# Design review: a nanobody against the IRS-2 PTB domain

A cysteine on a beta strand, directly after two consecutive arginines, marked the site examined here on the IRS-type PTB domain of human insulin receptor substrate 2.

Target sequence: YREVWQVNLKPKGLGQSKNLTGVYRLCLSARTIGFVKLNCEQPSVTLQLMNIRRCGHSDSFFFIEVGRSAVTGPGELWMQADDSVVAQNIHETILEAMKALKELF

Starting nanobody: EVQLLESGGGEVQPGGSLRLSCAASGFTFSKYHMSWYRQAPGKQREWVSIIYNDGDTKYAESVKGRFTISRDNAKNTLYLQMSSLRAEDTAVYYCARNDDVVTIRDKYGSAAYWGQGTLVTVKP

Predicted complex (target, then binder):
């Protein structure tokens, strides 16, 4: 993975509807982000960066919205980072990865 | 360079229909979310509709049920089918390409590239 963060997935949006709540490792690769439980090696879910419609942060929270092509179906996934600096770092890093992926073509 | 060219504007009676087109070039059209905005005389530009790169759509409440956004990725063309037109729909309509940079403040997305616009006039 290029980057890994610890996040707490909230019971909001896809967190509730797909039972993706609690503490995960958010793992960034060249084309994907994965959500891996702390005691697991395999992701509970892997999302393609190209399927992210938007992302942002507010205070210590980071969120993404994915489209209907995502393995989860469309919706929002909200997560709490350690603090607002980490949430901003997650946001900026994922945005740069999304931009880099679009520039490859 | 990114180029967006709107067409299909004109004068129409209340209750009438128009179809706007936007020819896109200079980028891989299918990878981007695309939007329509409009600006009425003396008002700020407002968001009308978005179509995502996966084909899903959203609409401003003022046009929901009357306007249909669509895209043809093979022709690099964005469309807006307008029906049941009202006097308040009179505006210059702009095609826009959305970049993926969206903040909480930019609820309907941020557009980095805009066309020159096409005028739609609905007679009172």
């Amino acid at each position: 993975y290029r980057e890994v963060w610890q996040v707490n997935l909230k019971p909001k949006g896809l967190g509730q509807s797909k039972n993706l709540t609690g503490v995960y490792r958010l793992c960034l690769s060249a084309r994907t982000i994965g959500f891996v439980k702390l005691n697991c090696e395999q992701p509970s879910v892997t999302l393609q960066l190209m399927n992210i419609r938007r992302c942002g942060h507010s205070d210590s929270f980071f969120f993404i919205e994915v489209g209907r092509s995502a393995v989860t179906g469309p919706g929002e996934l909200w997560m709490q980072a350690d603090d607002s600096v980490v949430a901003q770092n997650i946001h900026e890093t994922i945005l740069e990865a999304m931009k880099a992926l679009k520039e490859l073509f | 360079e990114v180029q967006l060219l709107e067409s299909g504007g004109g004068e129409v009676q209340p209750g009438g229909s128009l179809r706007l087109s936007c020819a896109a070039s200079g980028f891989t059209f299918s990878k981007y979310h695309m939007s329509w905005y409009r600006q009425a005389p003396g008002k700020q530009r407002e968001w009308v509709s978005i179509i995502y790169n996966d084909g899903d759509t959203k609409y401003a409440e003022s046009v929901k049920g009357r306007f249909t956004i669509s895209r043809d990725n093979a022709k690099n063309t964005l469309y807006l089918q307008m029906s049941s037109l009202r006097a308040e729909d009179t505006a210059v309509y702009y095609c826009a390409r959305n970049d993926d940079v969206v903040t909480i403040r930019d609820k309907y997305g941020s557009a980095a590239y805009w066309g020159q616009g096409t005028l739609v006039t609905v007679k009172p």

All structures and binding outcomes here were computed, and none was measured. Each step mutated the baseline, the best design up to that point. Numbering is sequential along each chain rather than by an antibody scheme, and residues belong to the nanobody unless marked as the target's.

## 1. Y52F + V101S + I104L

Y52 lay in CDR2, and V101 and I104 in CDR3. Their contacts were unknown, because the starting nanobody could not be placed reliably on the target. Predicted binding was stronger, and the mutant became the baseline.

F52 rested against target R53, S101 hydrogen-bonded to target H91 and touched target L95, and L104 grazed target F63. A ring lying against an arginine and a small hydroxyl beside a histidine were both plausible gains, though neither was isolated.

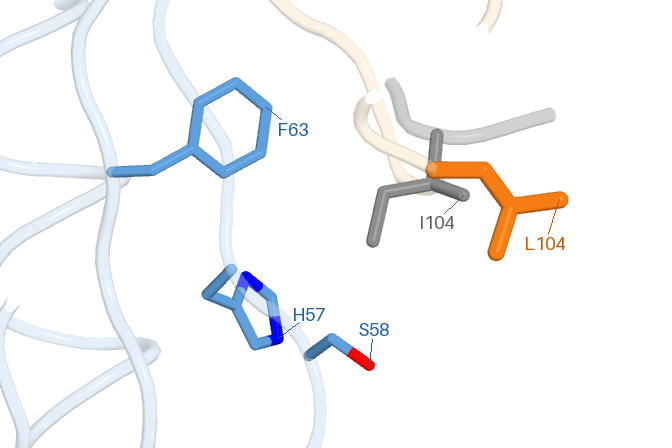
I104L near target H57, S58 and F63, with the old side chain gray, the new one orange and target residues blue. Each close-up shows one of several predicted models, with close polar atoms joined by dashes; a bond that most other predictions lack is treated as absent in the text.

## 2. F52Y + T103N + R105E

F52 had leaned on target R53 and T103 had brushed target H57, while R105 had no regular partner. The calculation disfavored the mutant, and the baseline stayed.

No reliable complex emerged. The restored hydroxyl at position 52 may have disturbed the fit against target R53, but either CDR3 mutation could also have mattered.

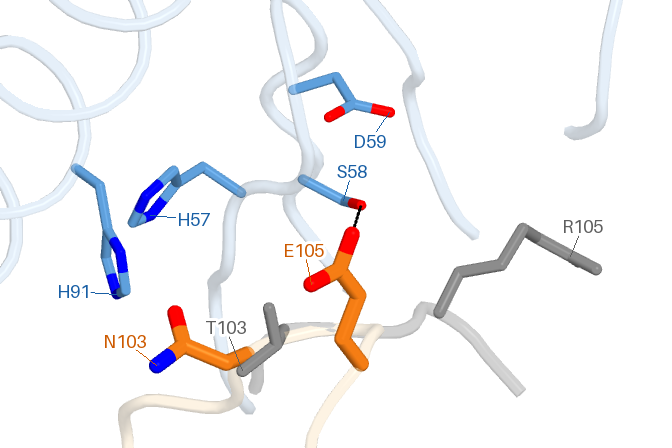
R105E and T103N with target H57, S58, D59 and H91, the old binder overlaid on the new pose.

## 3. F52Y + D100N + R105K

Alongside F52, on target R53, and the unengaged R105, this step altered D100 in CDR3. That aspartate had paired its backbone with target C55, touched target M98 and formed a salt bridge with target K102. Predicted affinity fell, and the mutations were dropped.

The nanobody's placement was again uncertain. Tyrosine at 52 was common to every poorly placed design so far, which made it a suspect.

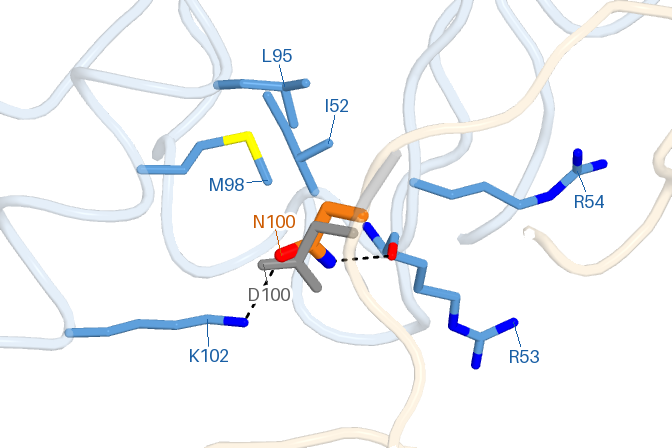
D100N with target I52, R53, R54, L95, M98 and K102.

## 4. D100N + T103N + Y108P

D100 had contacted target C55, M98 and K102, and T103 had just reached target H57. Further along CDR3, Y108 had lain against target R54 and hydrogen-bonded to target E65. The result was a far poorer predicted binder and was set aside.

No contacts could be read with confidence. Proline has neither the aromatic ring nor the hydroxyl of tyrosine, and it restricts the backbone, so Y108P may have cost both contacts and loop shape.

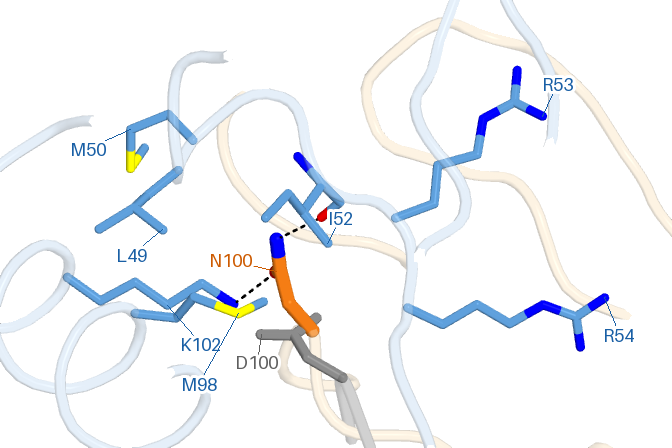
D100N with target L49, M50, I52, R53, R54, M98 and K102.

## 5. K31D + V102I

K31 in CDR1 had hydrogen-bonded to target K102 and F105 and rested on the latter. V102 had paired backbones with target C55 while touching target R54 and F63. The modelled interaction got weaker, so the baseline held.

The mutant found no convincing orientation. A short, charged aspartate probably suited target F105 poorly, and the extra carbon of isoleucine may have disturbed the backbone pairing.

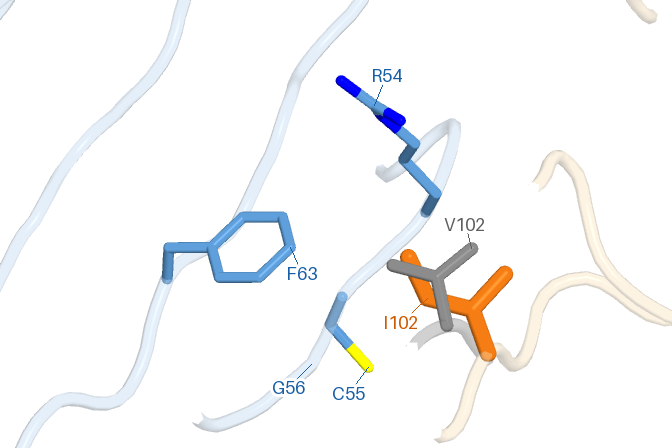
V102I beside target R54, C55, G56 and F63.

## 6. K31L + T57S + D100N

K31 had engaged target K102 and F105, and D100 had held its salt bridge to target K102. T57 in CDR2 had made no lasting contact. Predicted affinity rose, and all three mutations were carried forward.

L31 settled against target M50 and F105, a hydrophobic pair well suited to leucine. N100 kept the contacts with target C55 and M98 and hydrogen-bonded to target K102 and to the backbone of target I52 and R53. Unlike aspartate, an amide can donate hydrogen bonds to backbone carbonyls, which may have repaid the lost salt bridge. S57 stayed free, and D56 gained a salt bridge to target R68. D100N had also appeared in two disfavored sets, a warning against judging a mutation by its company.

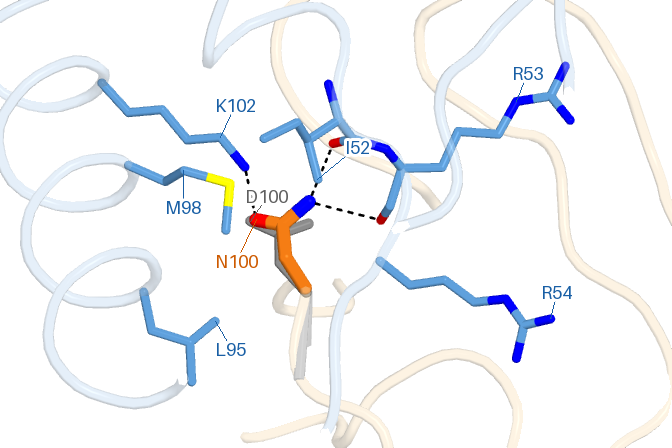
D100N among target I52, R53, R54, L95, M98 and K102.

## 7. F52D + V102K

F52 had covered target R53, and V102 had sat against target R54, C55 and F63. Predicted binding was much weaker, and neither mutation was kept.

The model gave no dependable pose. Both mutations put a charge where a nonpolar side chain had packed, a likely cost even though aspartate could in principle pair with arginine.

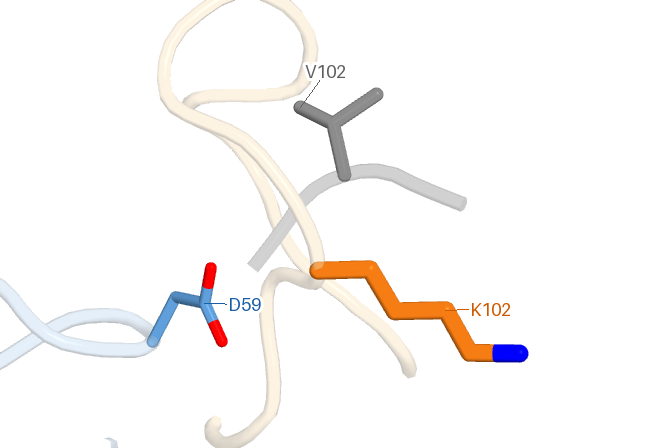
V102K with target D59, the old binder overlaid on the new pose.

## 8. D56S + N100Q

D56 in CDR2 had formed salt bridges with target R53 and R68. N100 had linked the backbone of target I52, R53 and C55 to target K102. The pair was strongly disfavored by the calculation and discarded.

With the complex unresolved, the cause could only be inferred. Serine removed a charge that complemented the arginines, and the longer glutamine may have carried its amide past its partners.

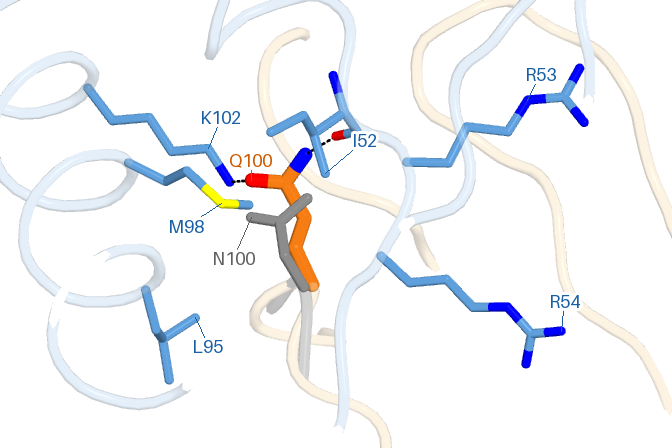
N100Q with target I52, R53, R54, L95, M98 and K102.

## 9. H33N + K107L + S110T

H33 in CDR1 had pressed against target R53 and hydrogen-bonded to its backbone. In CDR3, the backbone of K107 had bonded to target R54, while S110 had no stable partner. The modelled interaction got much stronger, giving a new baseline.

N33 kept the hydrogen bond without the packing, L107 kept the backbone bond, and T110 remained free. D56 lost its salt bridge to target R68. These contacts did not explain so large a gain, although the smaller asparagine may have eased crowding around target R53.

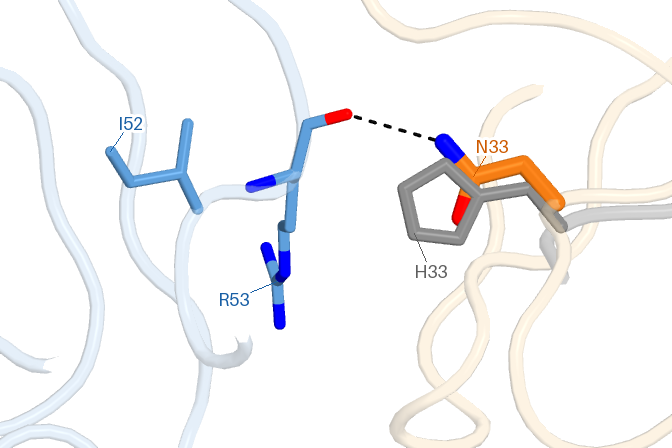
H33N beside target I52 and R53.

## 10. R105K + L107K

R105 had made no consistent contact, and L107 had met target R54 only through its own backbone. This mutant was a better predicted binder and replaced the baseline.

K105 and K107 behaved like their predecessors, leaving the gain unexplained. The return to lysine suggested that leucine at 107 had not been essential in step 9.

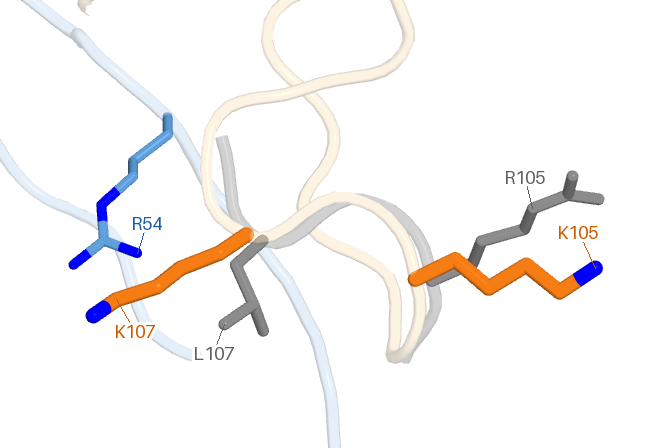
L107K and R105K with target R54.

## 11. L31Q + N100D

L31 had nestled among target M50, K102 and F105, and the partners of N100 had included the backbone of target I52 and R53. Predicted affinity fell sharply, and the baseline was retained.

No trustworthy arrangement remained. Glutamine made a hydrophobic contact polar, while aspartate gave up the side-chain hydrogen-bond donor. Earlier baselines had been well placed with D100, so that residue alone seemed an incomplete explanation.

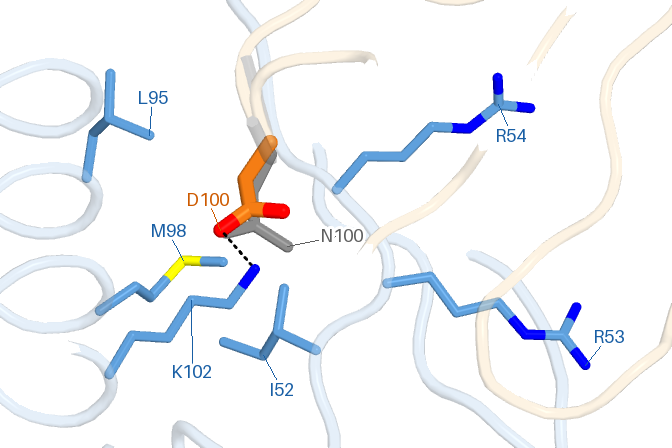
N100D with target I52, R53, R54, L95, M98 and K102.

## 12. N100P + V102Y

Both old residues had paired backbones with target C55. N100 had also bonded to target I52, R53 and K102, and V102 had touched target R54 and F63. Predicted binding was weaker, so the pair was left behind.

The backbone pairing survived. P100 lay against target L95 and M98 but lacked the other hydrogen bonds of asparagine, a probable cost, while Y102 kept the partners of valine. Elsewhere, N53 lost its bond to the backbone of target M50, and K58 came close to the like charge of target R54. New contacts from L31 and F52 apparently did not compensate.

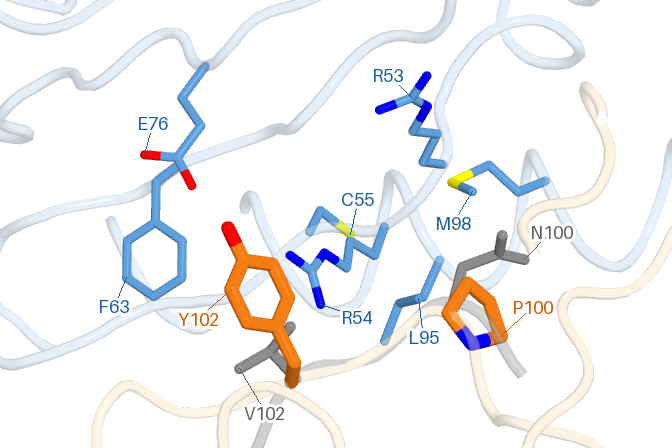
N100P and V102Y with target R53, R54, C55, F63, E76, L95 and M98.

## 13. S57A + K58Y + K107L

Neither S57 nor K58 in CDR2 had engaged the target steadily, and K107 had offered its backbone to target R54. The calculation disfavored this set, and it was not adopted.

Y58 hydrogen-bonded to target E65, A57 stayed free, and L107 kept the backbone bond. D54 gained packing against target R53 and D56 regained target R68, while V102 lost its packing against target C55. The contacts gave no clear reason for the decline.

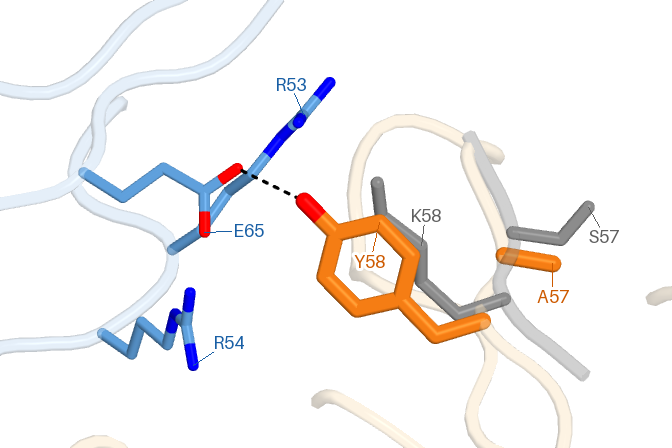
K58Y and S57A with target R53, R54 and E65.

## 14. F52Q + D54Y + V102L

F52 had rested on target R53, and V102 on target R54, C55 and F63. D54 in CDR2 had touched target G67 and formed salt bridges with target R53 and R68. The modelled interaction got far weaker, and the baseline stood.

The nanobody could no longer be positioned with confidence. Removing both a ring and an acid from around target R53 was a likely cause, though leucine may also have fitted less well than valine.

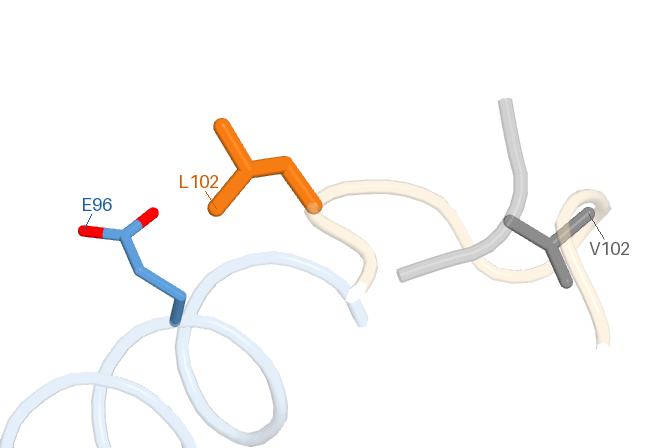
V102L with target E96, the old binder overlaid on the new pose.

## 15. L31K + N33H + F52Y

These mutations restored three starting residues. L31 had contacted target M50, K102 and F105, N33 had bonded to the backbone of target R53, and F52 had lain against that arginine. A much poorer predicted binder resulted, and it was discarded.

Its pose was too uncertain to interpret. The reversions probably disturbed the hydrophobic patch and the surroundings of target R53 together.

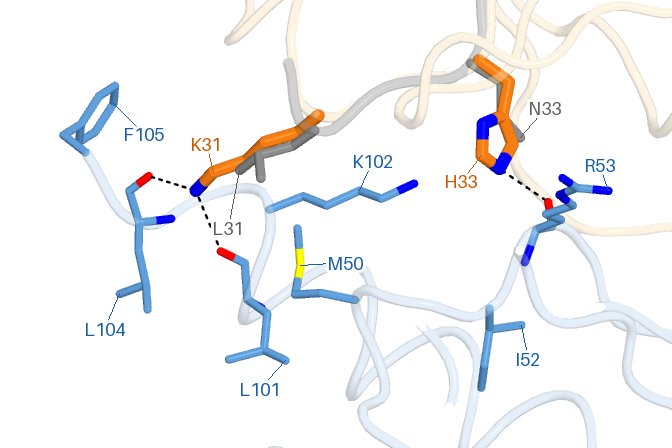
L31K and N33H with target M50, I52, R53, L101, K102, L104 and F105.

## 16. L31K + N33H

The same CDR1 residues, L31 on target M50, K102 and F105 and N33 on target R53, were reverted with F52 left in place. Predicted affinity fell steeply, leaving the baseline unchanged.

This time the pose was interpretable. K31 bonded to target K102 and F105 but no longer touched target M50, and H33 again pressed on target R53. Despite some gains elsewhere, T28, N53 and N100 lost hydrogen bonds to the backbone of target F105, M50 and R53 respectively, suggesting a shifted fit. Only F52Y separated this design from step 15, which implicated that hydroxyl in the uncertain placement there.

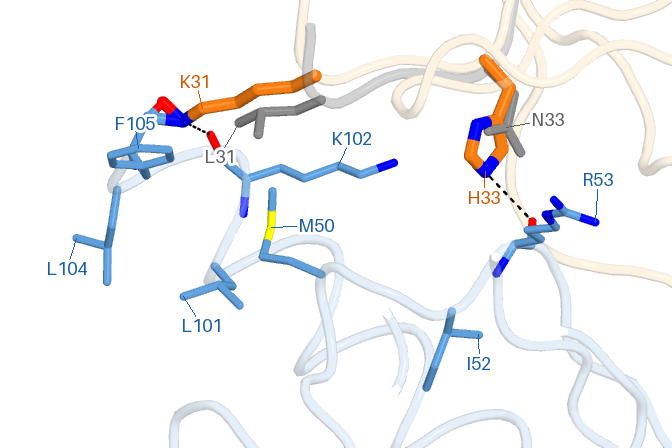
L31K and N33H beside target M50, I52, R53, L101, K102, L104 and F105.

## 17. K58R + A111P

Neither K58 nor the CDR3 residue A111 had held a regular target contact. The pair was favored by the calculation and joined the baseline.

R58 formed a salt bridge with target E65, despite lying near the positive charge of target R53. P111 stayed off the target, L104 settled against target S58 and F63, and V102 lost its packing against target C55. The reach of arginine may have helped, as might a stiffer CDR3, but the two effects were not separated.

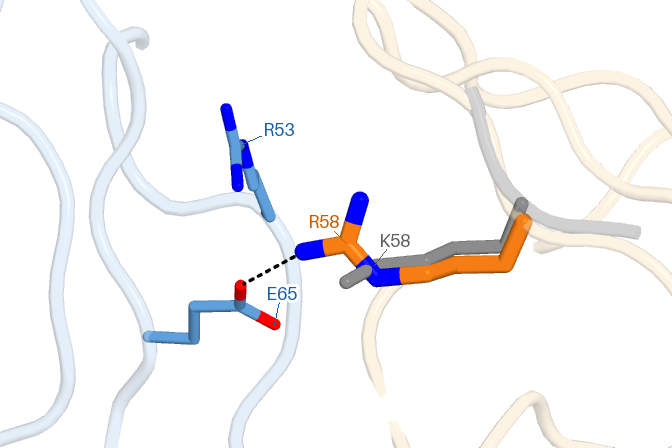
K58R with target R53 and E65.

## 18. L31M + N100Y

L31 had touched target M50, K102 and F105, and N100 had hydrogen-bonded to target I52, R53, C55 and K102. Predicted binding was far weaker, and the mutations were dropped.

M31 kept the partners of leucine. Y100 lay against target R53, M98 and K102 and still bonded to target C55 and K102, but lost the bonds to the backbone of target I52 and R53. K107 also lost its bond to target R54. Y32 traded target K102 for target E103, and D99 gained a salt bridge with target K99. The missing amide at 100 seemed the likelier cause, without being isolated.

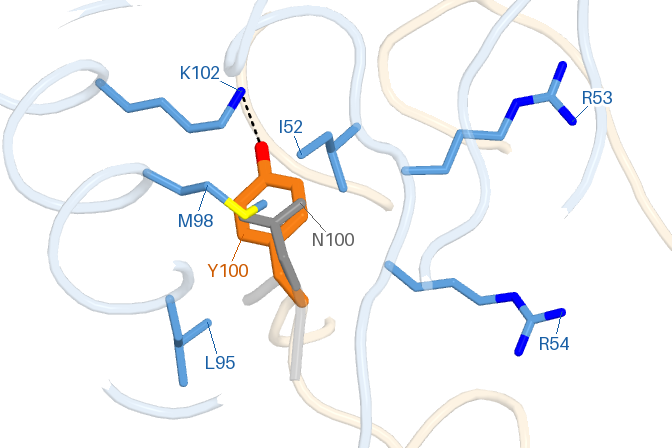
N100Y with target I52, R53, R54, L95, M98 and K102.

## What the predictions favored

The best design came from step 17 and was a far better predicted binder than the start. It carried K31L + H33N + Y52F + T57S + K58R + D100N + V101S + I104L + R105K + A111P, and its interface was modelled with confidence.

Final nanobody: EVQLLESGGGEVQPGGSLRLSCAASGFTFSLYNMSWYRQAPGKQREWVSIIFNDGDSRYAESVKGRFTISRDNAKNTLYLQMSSLRAEDTAVYYCARNDNSVTLKDKYGTPAYWGQGTLVTVKP

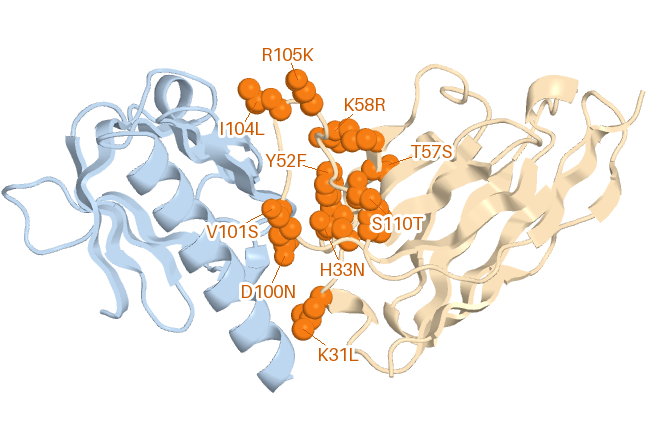
The whole final complex, with the target pale blue, the binder pale orange and side chains that differ from the start as orange spheres.

The predictions favored a CDR3 that paired its backbone with target C55 through positions 100 and 102. Asparagine suited 100, where it also reached the backbone of target I52 and R53, and compact valine suited 102. Beside them, S101 offered a small hydroxyl to target H91, and L104 a nonpolar surface to target F63.

Around target R53, the preferred arrangement was phenylalanine at 52, a small amide at 33, and aspartates at 54 and 56 that also engaged target R68. Arginine at 58 reached target E65, and leucine at 31 covered target M50 and F105.

The calculation disfavored sets that put tyrosine or polar residues at 52, removed either CDR2 acid, replaced L31 with a charged or polar residue, enlarged V102, replaced N100 or put proline at 108. Because mutations came in groups, these preferences were best supported in combination.